# Shaping a minibinder against a DUF4440 protein

The target is a DUF4440 domain-containing protein from Flavobacteriaceae. Its site combines aromatic and aliphatic side chains from helix and strand, bordered by loops that offer backbone groups and acidic side chains.

Target sequence: MKTLFLSVLAGLLLVSCTNKQTTEQRKQEETNLMETSRKWSKAFSTEKYFSFIGEDGIMMAPDQPLLQGHEKIRNVLEQFQSLPGFNVTWEPQEVFVSNSGDLGYTIDKMLVNFDDTDGNTVNQFEKVVSIWKKDKNGEWKMAVDIWNADPTLTSINK

Starting design, a helical minibinder of 65 residues: VEELKSYLKILKEKGVRPSMFEVMLIYAGVIKYIKENPELSEEAKELIEEIKELIKEIIKEKQAQ

Backbone model:
């Protein structure tokens, strides 16, 4: 009687501790994913930029065939690097991480700018959804990225 | 150049305006063409003006929203 009661109580305590730790881990993973998105933005125009993209990562640009994998993404980025004044920066606004802690999304404000043929700066604001998956090493990698213009945006700040 | 020009012509015929992303790809293509052909052709000049007009139209549409 006494031994059985202690065994049941120990089992209930383990379940309770496991649930609390899972909740704290999810909040930490949301913080980590937000920071990962910010680091990715800072890595733009560098080789490190590709380390944030899954090997089979997908980019869905407006009115374009989908781009899958580093080679196809690099091809387009290199073309854009030839534009005078070309730069991209973004700021994540929202984040979600699944209960399993290995899948999440960010919603960002993105600014793309370049100089037009007269040398005037063009500023294009986009809304972005990025889907993220953890790789085998526990690192967040972009799995799917989709964006389109948002004419109401005037900055990427919150 | 001839491929880009034909593409823009088809879009005009269908009444479809390219996205800013597409305009950027076309612009990058024209820059590459000019670098590979030191003498700027009349076709490249026409594409430069088309890019300029497309950018203006996209910005104008954004402001109307």
């Amino acid at each position: 009687m006494k031994t059985l009661f202690l065994s049941v109580l120990a089992g209930l305590l383990l379940v309770s501790c496991t649930n609390k730790q899972t909740t704290e881990q999810r909040k930490q993973e949301e913080t980590n994913l937000m920071e990962t998105s910010r680091k990715w933005s800072k890595a733009f125009s560098t080789e490190k930029y590709f380390s944030f993209i899954g090997e089979d990562g997908i980019m869905m640009a407006p009115d374009q065939p989908l781009l899958q994998g580093h080679e196809k993404i690099r091809n387009v980025l290199e073309q854009f690097q030839s534009l005078p004044g070309f730069n991209v920066t973004w700021e994540p606004q929202e984040v979600f991480v699944s209960n399993s802690g290995d899948l999440g999304y960010t919603i960002d404000k993105m600014l793309v700018n370049f100089d037009d043929t007269d040398g005037n700066t063009v500023n294009q604001f986009e809304k972005v959804v990025s889907i993220w998956k953890k790789d085998k090493n526990g690192e967040w990698k972009m799995a799917v990225d989709i964006w389109n213009a948002d004419p109401t945006l005037t900055s990427i700040n919150k | 150049v001839e491929e880009l020009k034909s593409y823009l012509k088809i879009l005009k015929e269908k009444g479809v305006r390219p996205s800013m992303f597409e305009v950027m790809l076309i612009y990058a293509g024209v820059i590459k063409y000019i670098k590979e052909n030191p003498e700027l052709s009349e076709e490249a000049k026409e594409l430069i003006e088309e890019i300029k007009e497309l950018i203006k139209e996209i910005i104008k549409e954004k402001q109307a929203q």

All structures and outcomes here are computed predictions, with no experiment behind them. Each round alters the template, meaning the best design so far, and is judged against it. Changes are always to the binder.

## Round 1

Q: What does Glu36→Asp do in helix 2?

A: It is computed to be neutral, so the template stays. Neither acidic side chain makes steady contact with the target.

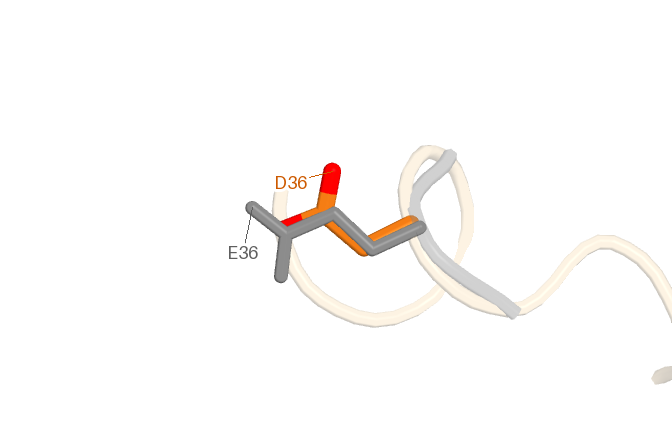
Glu36→Asp, with the old side chain gray and the new one orange; target residues, blue in other close-ups, are too distant to appear. Throughout, dashed lines are the polar contacts of just the one model drawn; a bond that most other predictions lack is treated as absent in the text.

## Round 2

Q: How does Glu22→Leu, which removes a charge from helix 2, fare?

A: The computed effect is negligible, and the template stands. Glutamate only grazes target Gln64, whereas leucine rests against target Asp63, which also gains hydrogen bonds from binder Ser19. The added contacts bring no clear benefit.

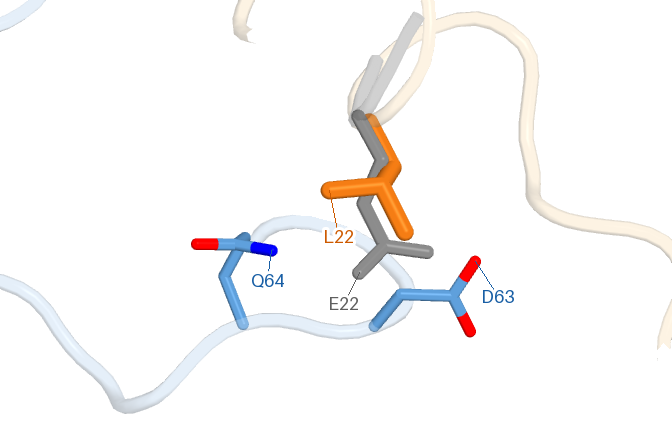
Glu22→Leu beside target Asp63 and Gln64.

## Round 3

Q: What follows from Phe21→Arg and Met24→His in helix 2, with Ile51→Lys in helix 3?

A: The set is computed to be strongly unfavorable and is dropped. In the template, Phe21 and Met24 cover a largely nonpolar target patch that includes Val76, Phe80, Phe86, Phe114 and Trp147, while Ile51 meets target Thr117. The variant cannot be placed reliably. Burying charged or polar groups is probably costly, though no single change can be blamed.

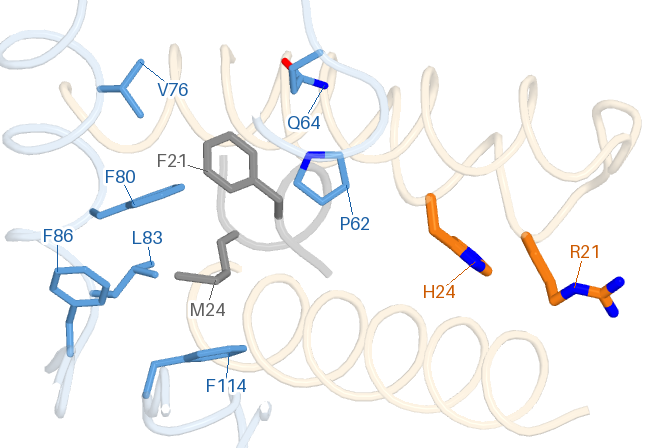
Phe21→Arg and Met24→His laid onto the earlier pose, near target Val76, Phe80, Phe86 and Phe114.

## Round 4

Q: What about Phe21→Trp with Gln65→Asp at the binder's tip?

A: Together they are computed to be neutral and are not kept. The larger ring retains target Phe80 and Trp147, reaches Met110 and Val112, and hydrogen-bonds to Glu126, but leaves Ala61 and Val76. Position 65 loses target Pro151. The patch seems able to accommodate another aromatic.

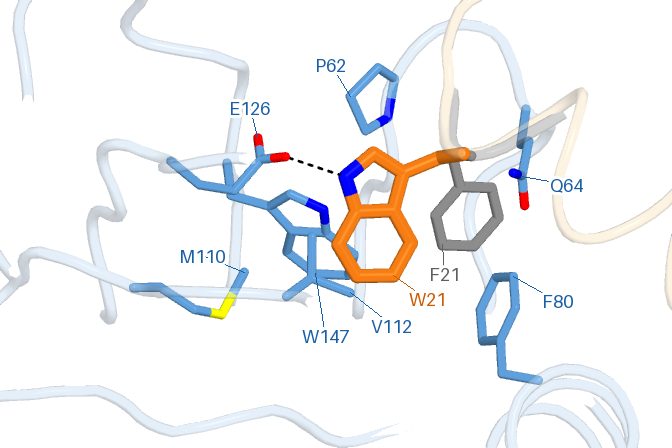
Phe21→Trp among target Phe80, Met110, Val112, Glu126 and Trp147.

## Round 5

Q: How does the design respond to Tyr27→Arg in helix 2 and Lys45→Glu in helix 3?

A: This pair is computed to be favorable and enters the template. Like tyrosine, arginine lies against target Leu83 and Asp116 and hydrogen-bonds to the Asp115 backbone, though it gives up the ring's other contacts. Binder Ile59 gains target Phe114 and Val122, while binder Lys52 loses its salt bridge to target Asp118. Position 45 has no steady target partner, and the credit cannot be divided.

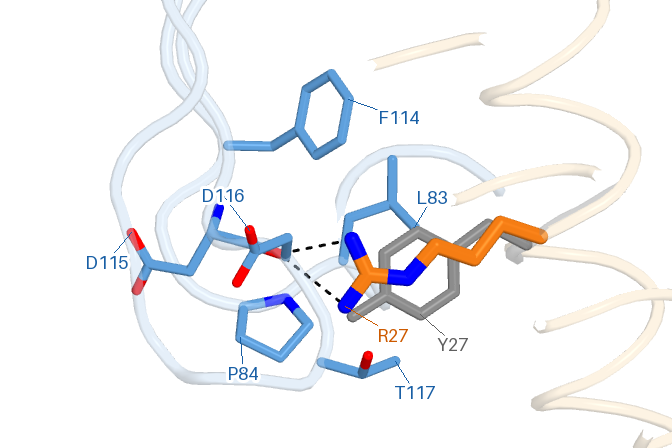
Tyr27→Arg beside target Leu83, Asp115 and Asp116.

## Round 6

Q: What happens with Arg27→Lys alone?

A: It is computed to be strongly unfavorable, so arginine stays. No dependable pose emerges with lysine. Positive charge alone appears insufficient: arginine's longer reach and flat, hydrogen-donating end may be what suits target Leu83 and the Asp115 backbone.

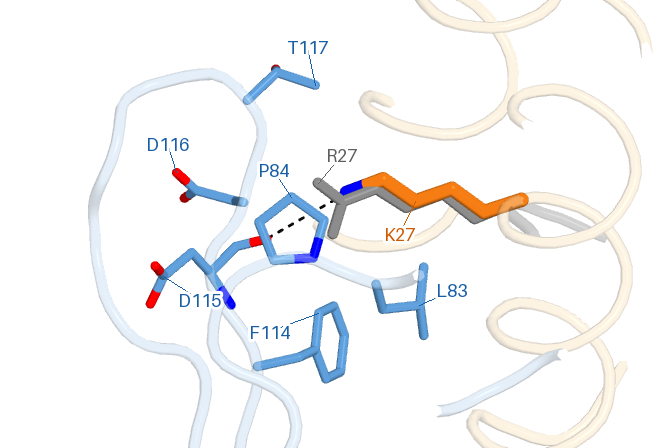
Arg27→Lys with target Leu83, Asp115 and Asp116.

## Round 7

Q: Where do Leu25→Ile and Ala28→Gly, both in helix 2, lead?

A: The result is computed to be strongly unfavorable, and both are discarded. Isoleucine keeps target Gln64 and Phe80, but glycine only skims Gln79, where alanine rests. Binder Ile59 also loses target Phe114 and Val122. Flexible glycine and beta-branched isoleucine may both weaken the helix.

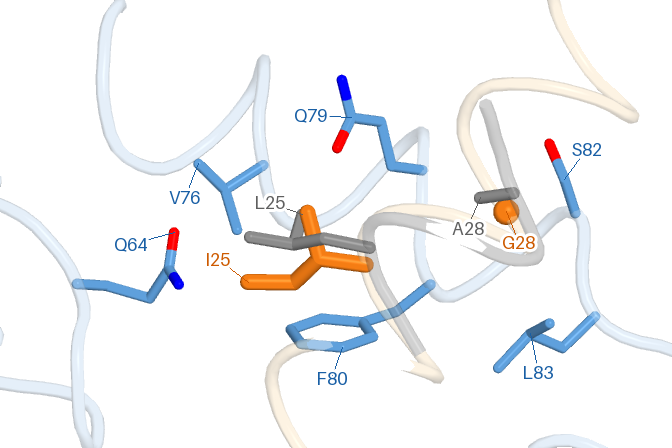
Leu25→Ile and Ala28→Gly near target Gln64, Gln79 and Phe80.

## Round 8

Q: What is the effect of Ile31→Asn, further along helix 2?

A: The change is computed to be neutral, leaving isoleucine in place. Packing against target Ser82 gives way to a hydrogen bond with its backbone, plausibly an even trade.

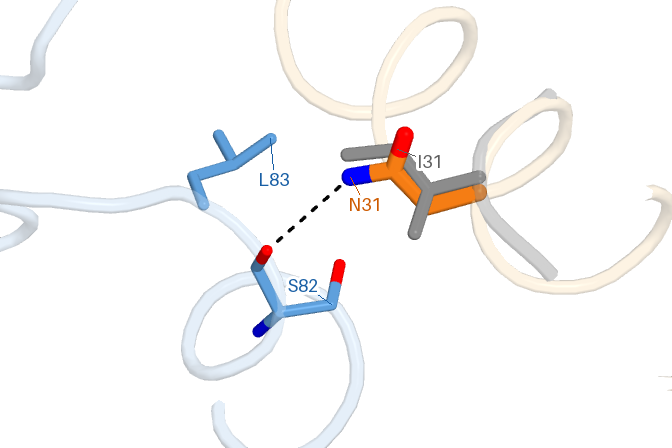
Ile31→Asn beside target Ser82 and Leu83.

## Round 9

Q: How do Tyr7→Phe in helix 1, Arg27→Tyr and Glu36→Asp fare together?

A: They are computed to be favorable, and all are carried forward. The restored ring regains target Pro84, Phe114 and Thr117, and hydrogen-bonds to the backbone of Asp116 as well as Asp115. Positions 7 and 36 lack steady target contacts. Because both swaps between tyrosine and arginine come with other changes, neither shows which residue is preferable.

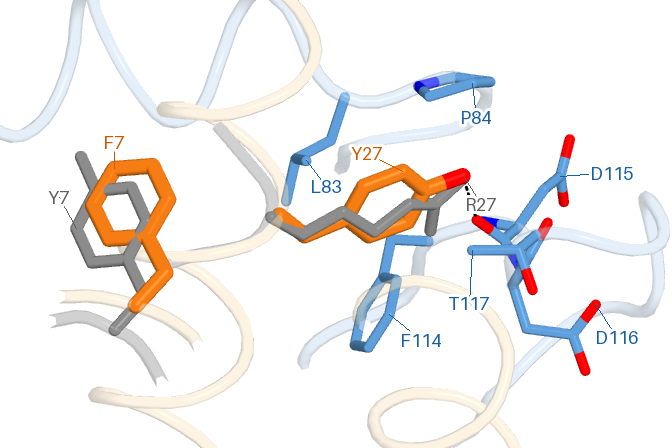
Arg27→Tyr and Tyr7→Phe, with target Pro84, Phe114, Asp115, Asp116 and Thr117.

## Round 10

Q: What if Phe21→Trp is paired with Gln63→Trp in helix 3?

A: This combination is computed to be unfavorable and is set aside. Trp21 sits much as in round 4, while position 63 trades target Val122 and Asn123 for Gln124. Binder Tyr27 loses target Phe114 and its hydrogen bonds to the target backbone, suggesting that the added bulk disturbs its seating.

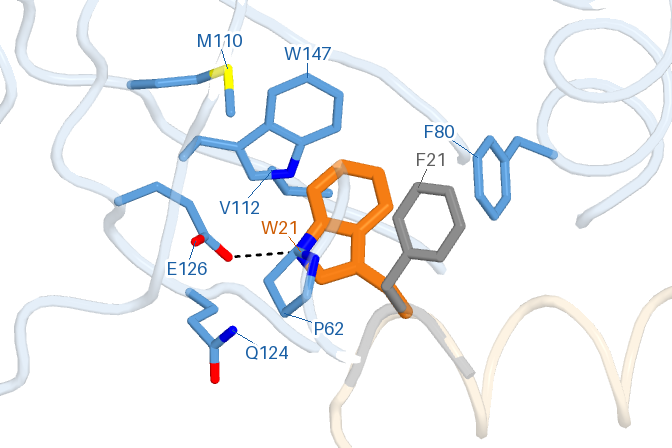
Phe21→Trp amid target Phe80, Met110, Glu126 and Trp147.

## Round 11

Q: What comes of Tyr27→Leu with Lys52→Leu in helix 3?

A: The pair is computed to be strongly unfavorable, so the template holds. The binder shifts: position 27 leaves the target's Asp115 region for Val129, and position 52 leaves Thr117 for Ile131 and Val144. Leucine side chains cannot hydrogen-bond, which may encourage the move to another nonpolar surface.

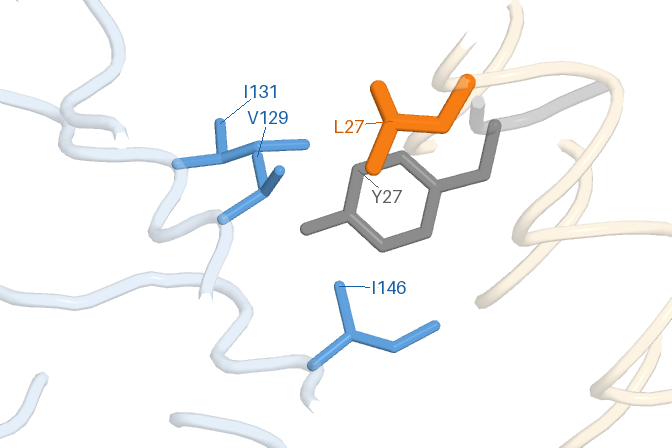
Tyr27→Leu, with the old binder laid onto the new pose, near target Val129, Ile131 and Ile146.

## Round 12

Q: What does Pro18→Ala do in the loop before helix 2?

A: It is computed to be favorable and joins the template. Neither residue steadily touches the target, and binder Gln63 loosens its hold on target Val122 and Asn123, so contacts do not explain the gain. Removing proline's backbone constraint may help the loop settle.

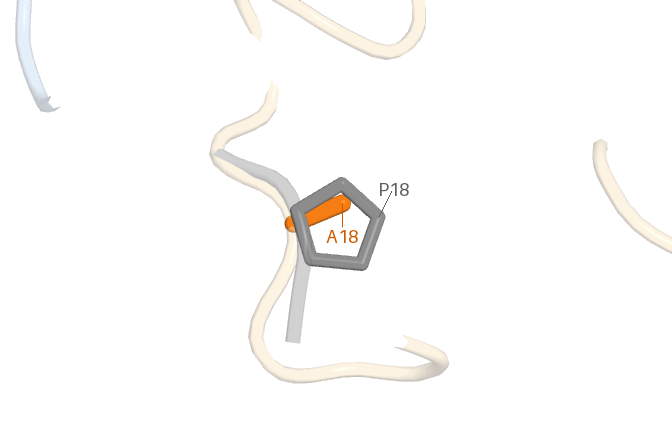
Pro18→Ala, with no target residue near enough to draw.

## Round 13

Q: How does the design take Tyr27→Ile and Gln63→Ile?

A: These changes are computed to be unfavorable and are left behind. Ile27 keeps only target Phe114, losing Leu83, Thr117 and the hydrogen bonds to Asp115 and Asp116. Position 63 has little contact to lose, making the missing tyrosine the likelier cause, though it is not isolated.

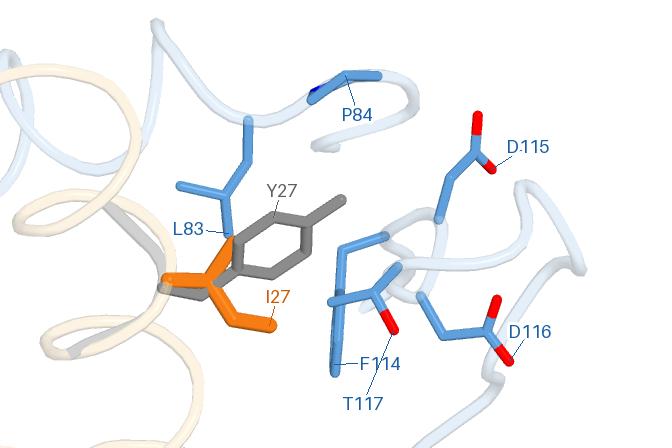
Tyr27→Ile near target Leu83, Phe114, Asp115 and Asp116.

## Round 14

Q: What results from Met20→Gln and Phe21→Asn, early in helix 2?

A: The outcome is computed to be strongly unfavorable, and neither is kept. Gln20 preserves methionine's contacts with target Phe114 and Gln124, but Asn21 loses Val76 and Trp147, among others. A small amide probably covers this patch poorly. Binder Glu22 also nears the like-charged target Asp63, and binder Tyr27 loses its hydrogen bonds.

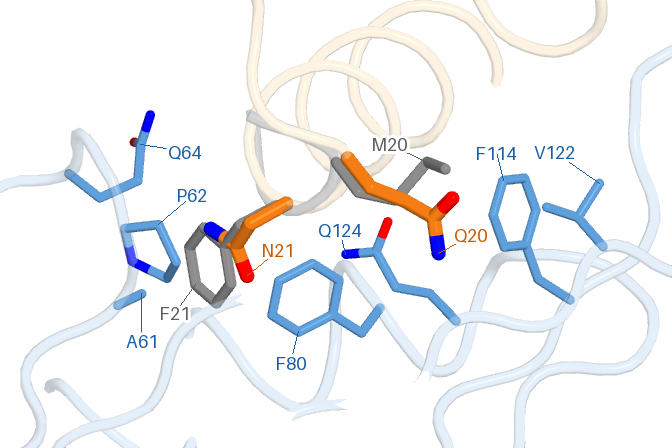
Phe21→Asn and Met20→Gln with target Pro62, Phe80, Phe114 and Gln124.

## Round 15

Q: What about Glu22→Asn with Gln63→Tyr?

A: They are computed to be unfavorable, leaving the template unchanged. Both positions go from glancing contact to hydrogen bonding, Asn22 with target Gln64 and Tyr63 with target Asn123 and Gln124. Yet binder Tyr27 loses its bonds to the target backbone, which may outweigh those gains.

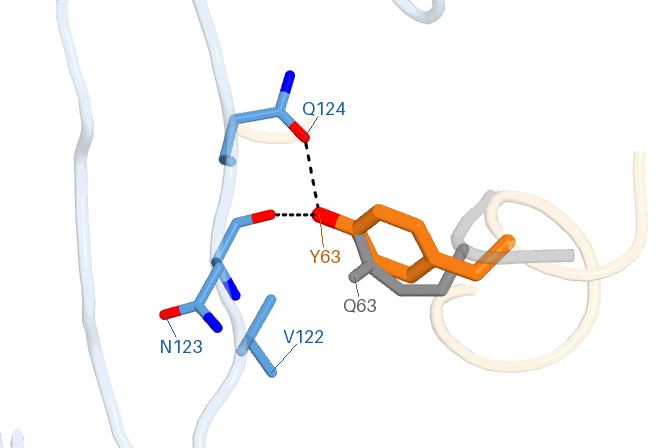
Gln63→Tyr beside target Val122, Asn123 and Gln124.

## Round 16

Q: How do Met20→His and Glu22→Thr fare?

A: This pairing is computed to be unfavorable and is dropped. His20 hydrogen-bonds to target Gln124 but gives up Phe114, while Thr22 bonds to target Asp63 and Gln64. Binder Tyr27 loses Phe114 and its hydrogen bonds. Again, new polar contacts seem not to repay the losses.

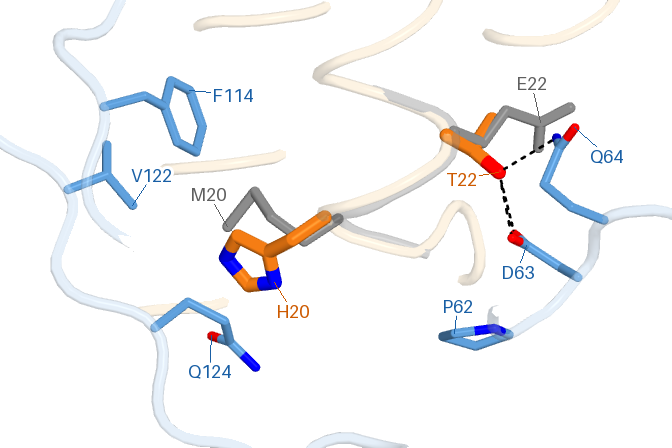
Met20→His and Glu22→Thr near target Asp63, Gln64, Phe114 and Gln124.

## Round 17

Q: What follows from Arg17→Lys in the loop, with Ile51→Ser and Lys52→Phe in helix 3?

A: The set is computed to be neutral and is not adopted. Position 17 still just brushes target Asp63, and position 51 has no steady partner either way. Phe52 keeps the packing against target Thr117 without the hydrogen bond, suggesting some tolerance there.

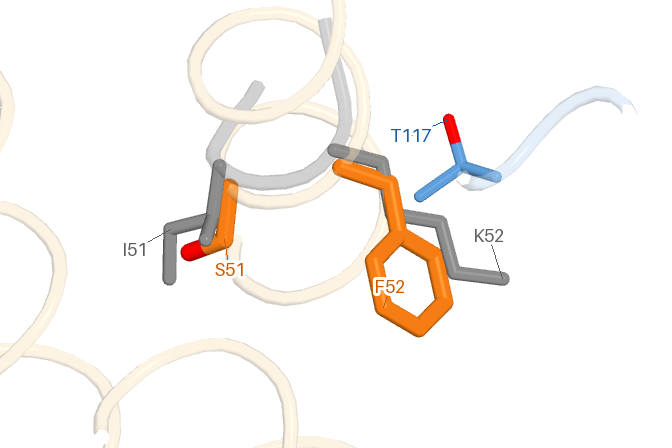
Lys52→Phe and Ile51→Ser with target Thr117.

## What the target wants

The best design is the template from round 12, computed to be far more favorable than the start. It carries Tyr7→Phe, Pro18→Ala, Glu36→Asp and Lys45→Glu. None makes steady target contact, so they may act through the binder's own structure; only Pro18→Ala shows a gain by itself.

Final sequence: VEELKSFLKILKEKGVRASMFEVMLIYAGVIKYIKDNPELSEEAEELIEEIKELIKEIIKEKQAQ

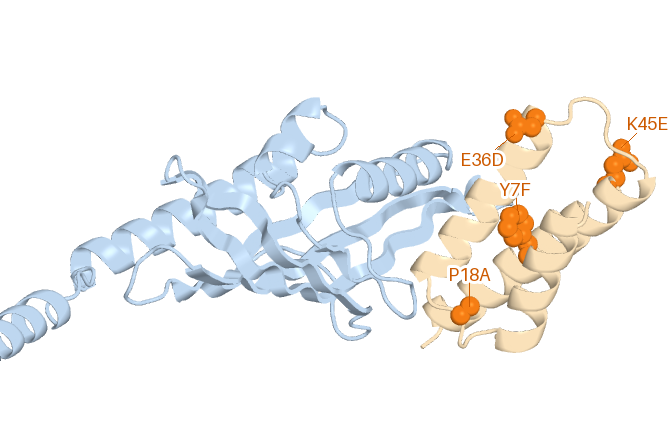
The final complex, with the target pale blue, the binder pale orange and side chains that differ from the start as orange spheres.

The predictions favor a nonpolar face on helix 2: an aromatic at 21 against target Phe80 and Trp147, Met24 among target Phe80, Leu83, Phe86 and Phe114, and Met20, Leu25 and Ala28 alongside. At 27 they favor a long side chain with a flat group that can hydrogen-bond to the target backbone at Asp115, as tyrosine and arginine do. Helix 3 adds Ile59 against target Phe114 and Val122, and a salt bridge from Lys56 to target Asp118, though neither position is varied. Binder positions 22 and 31 tolerate some variation.

The predictions disfavor combinations that make the central face polar or put glycine at 28, and designs with lysine, leucine or isoleucine at 27. They also weigh against adding contacts elsewhere when these cost Tyr27 its hydrogen bonds to the target backbone.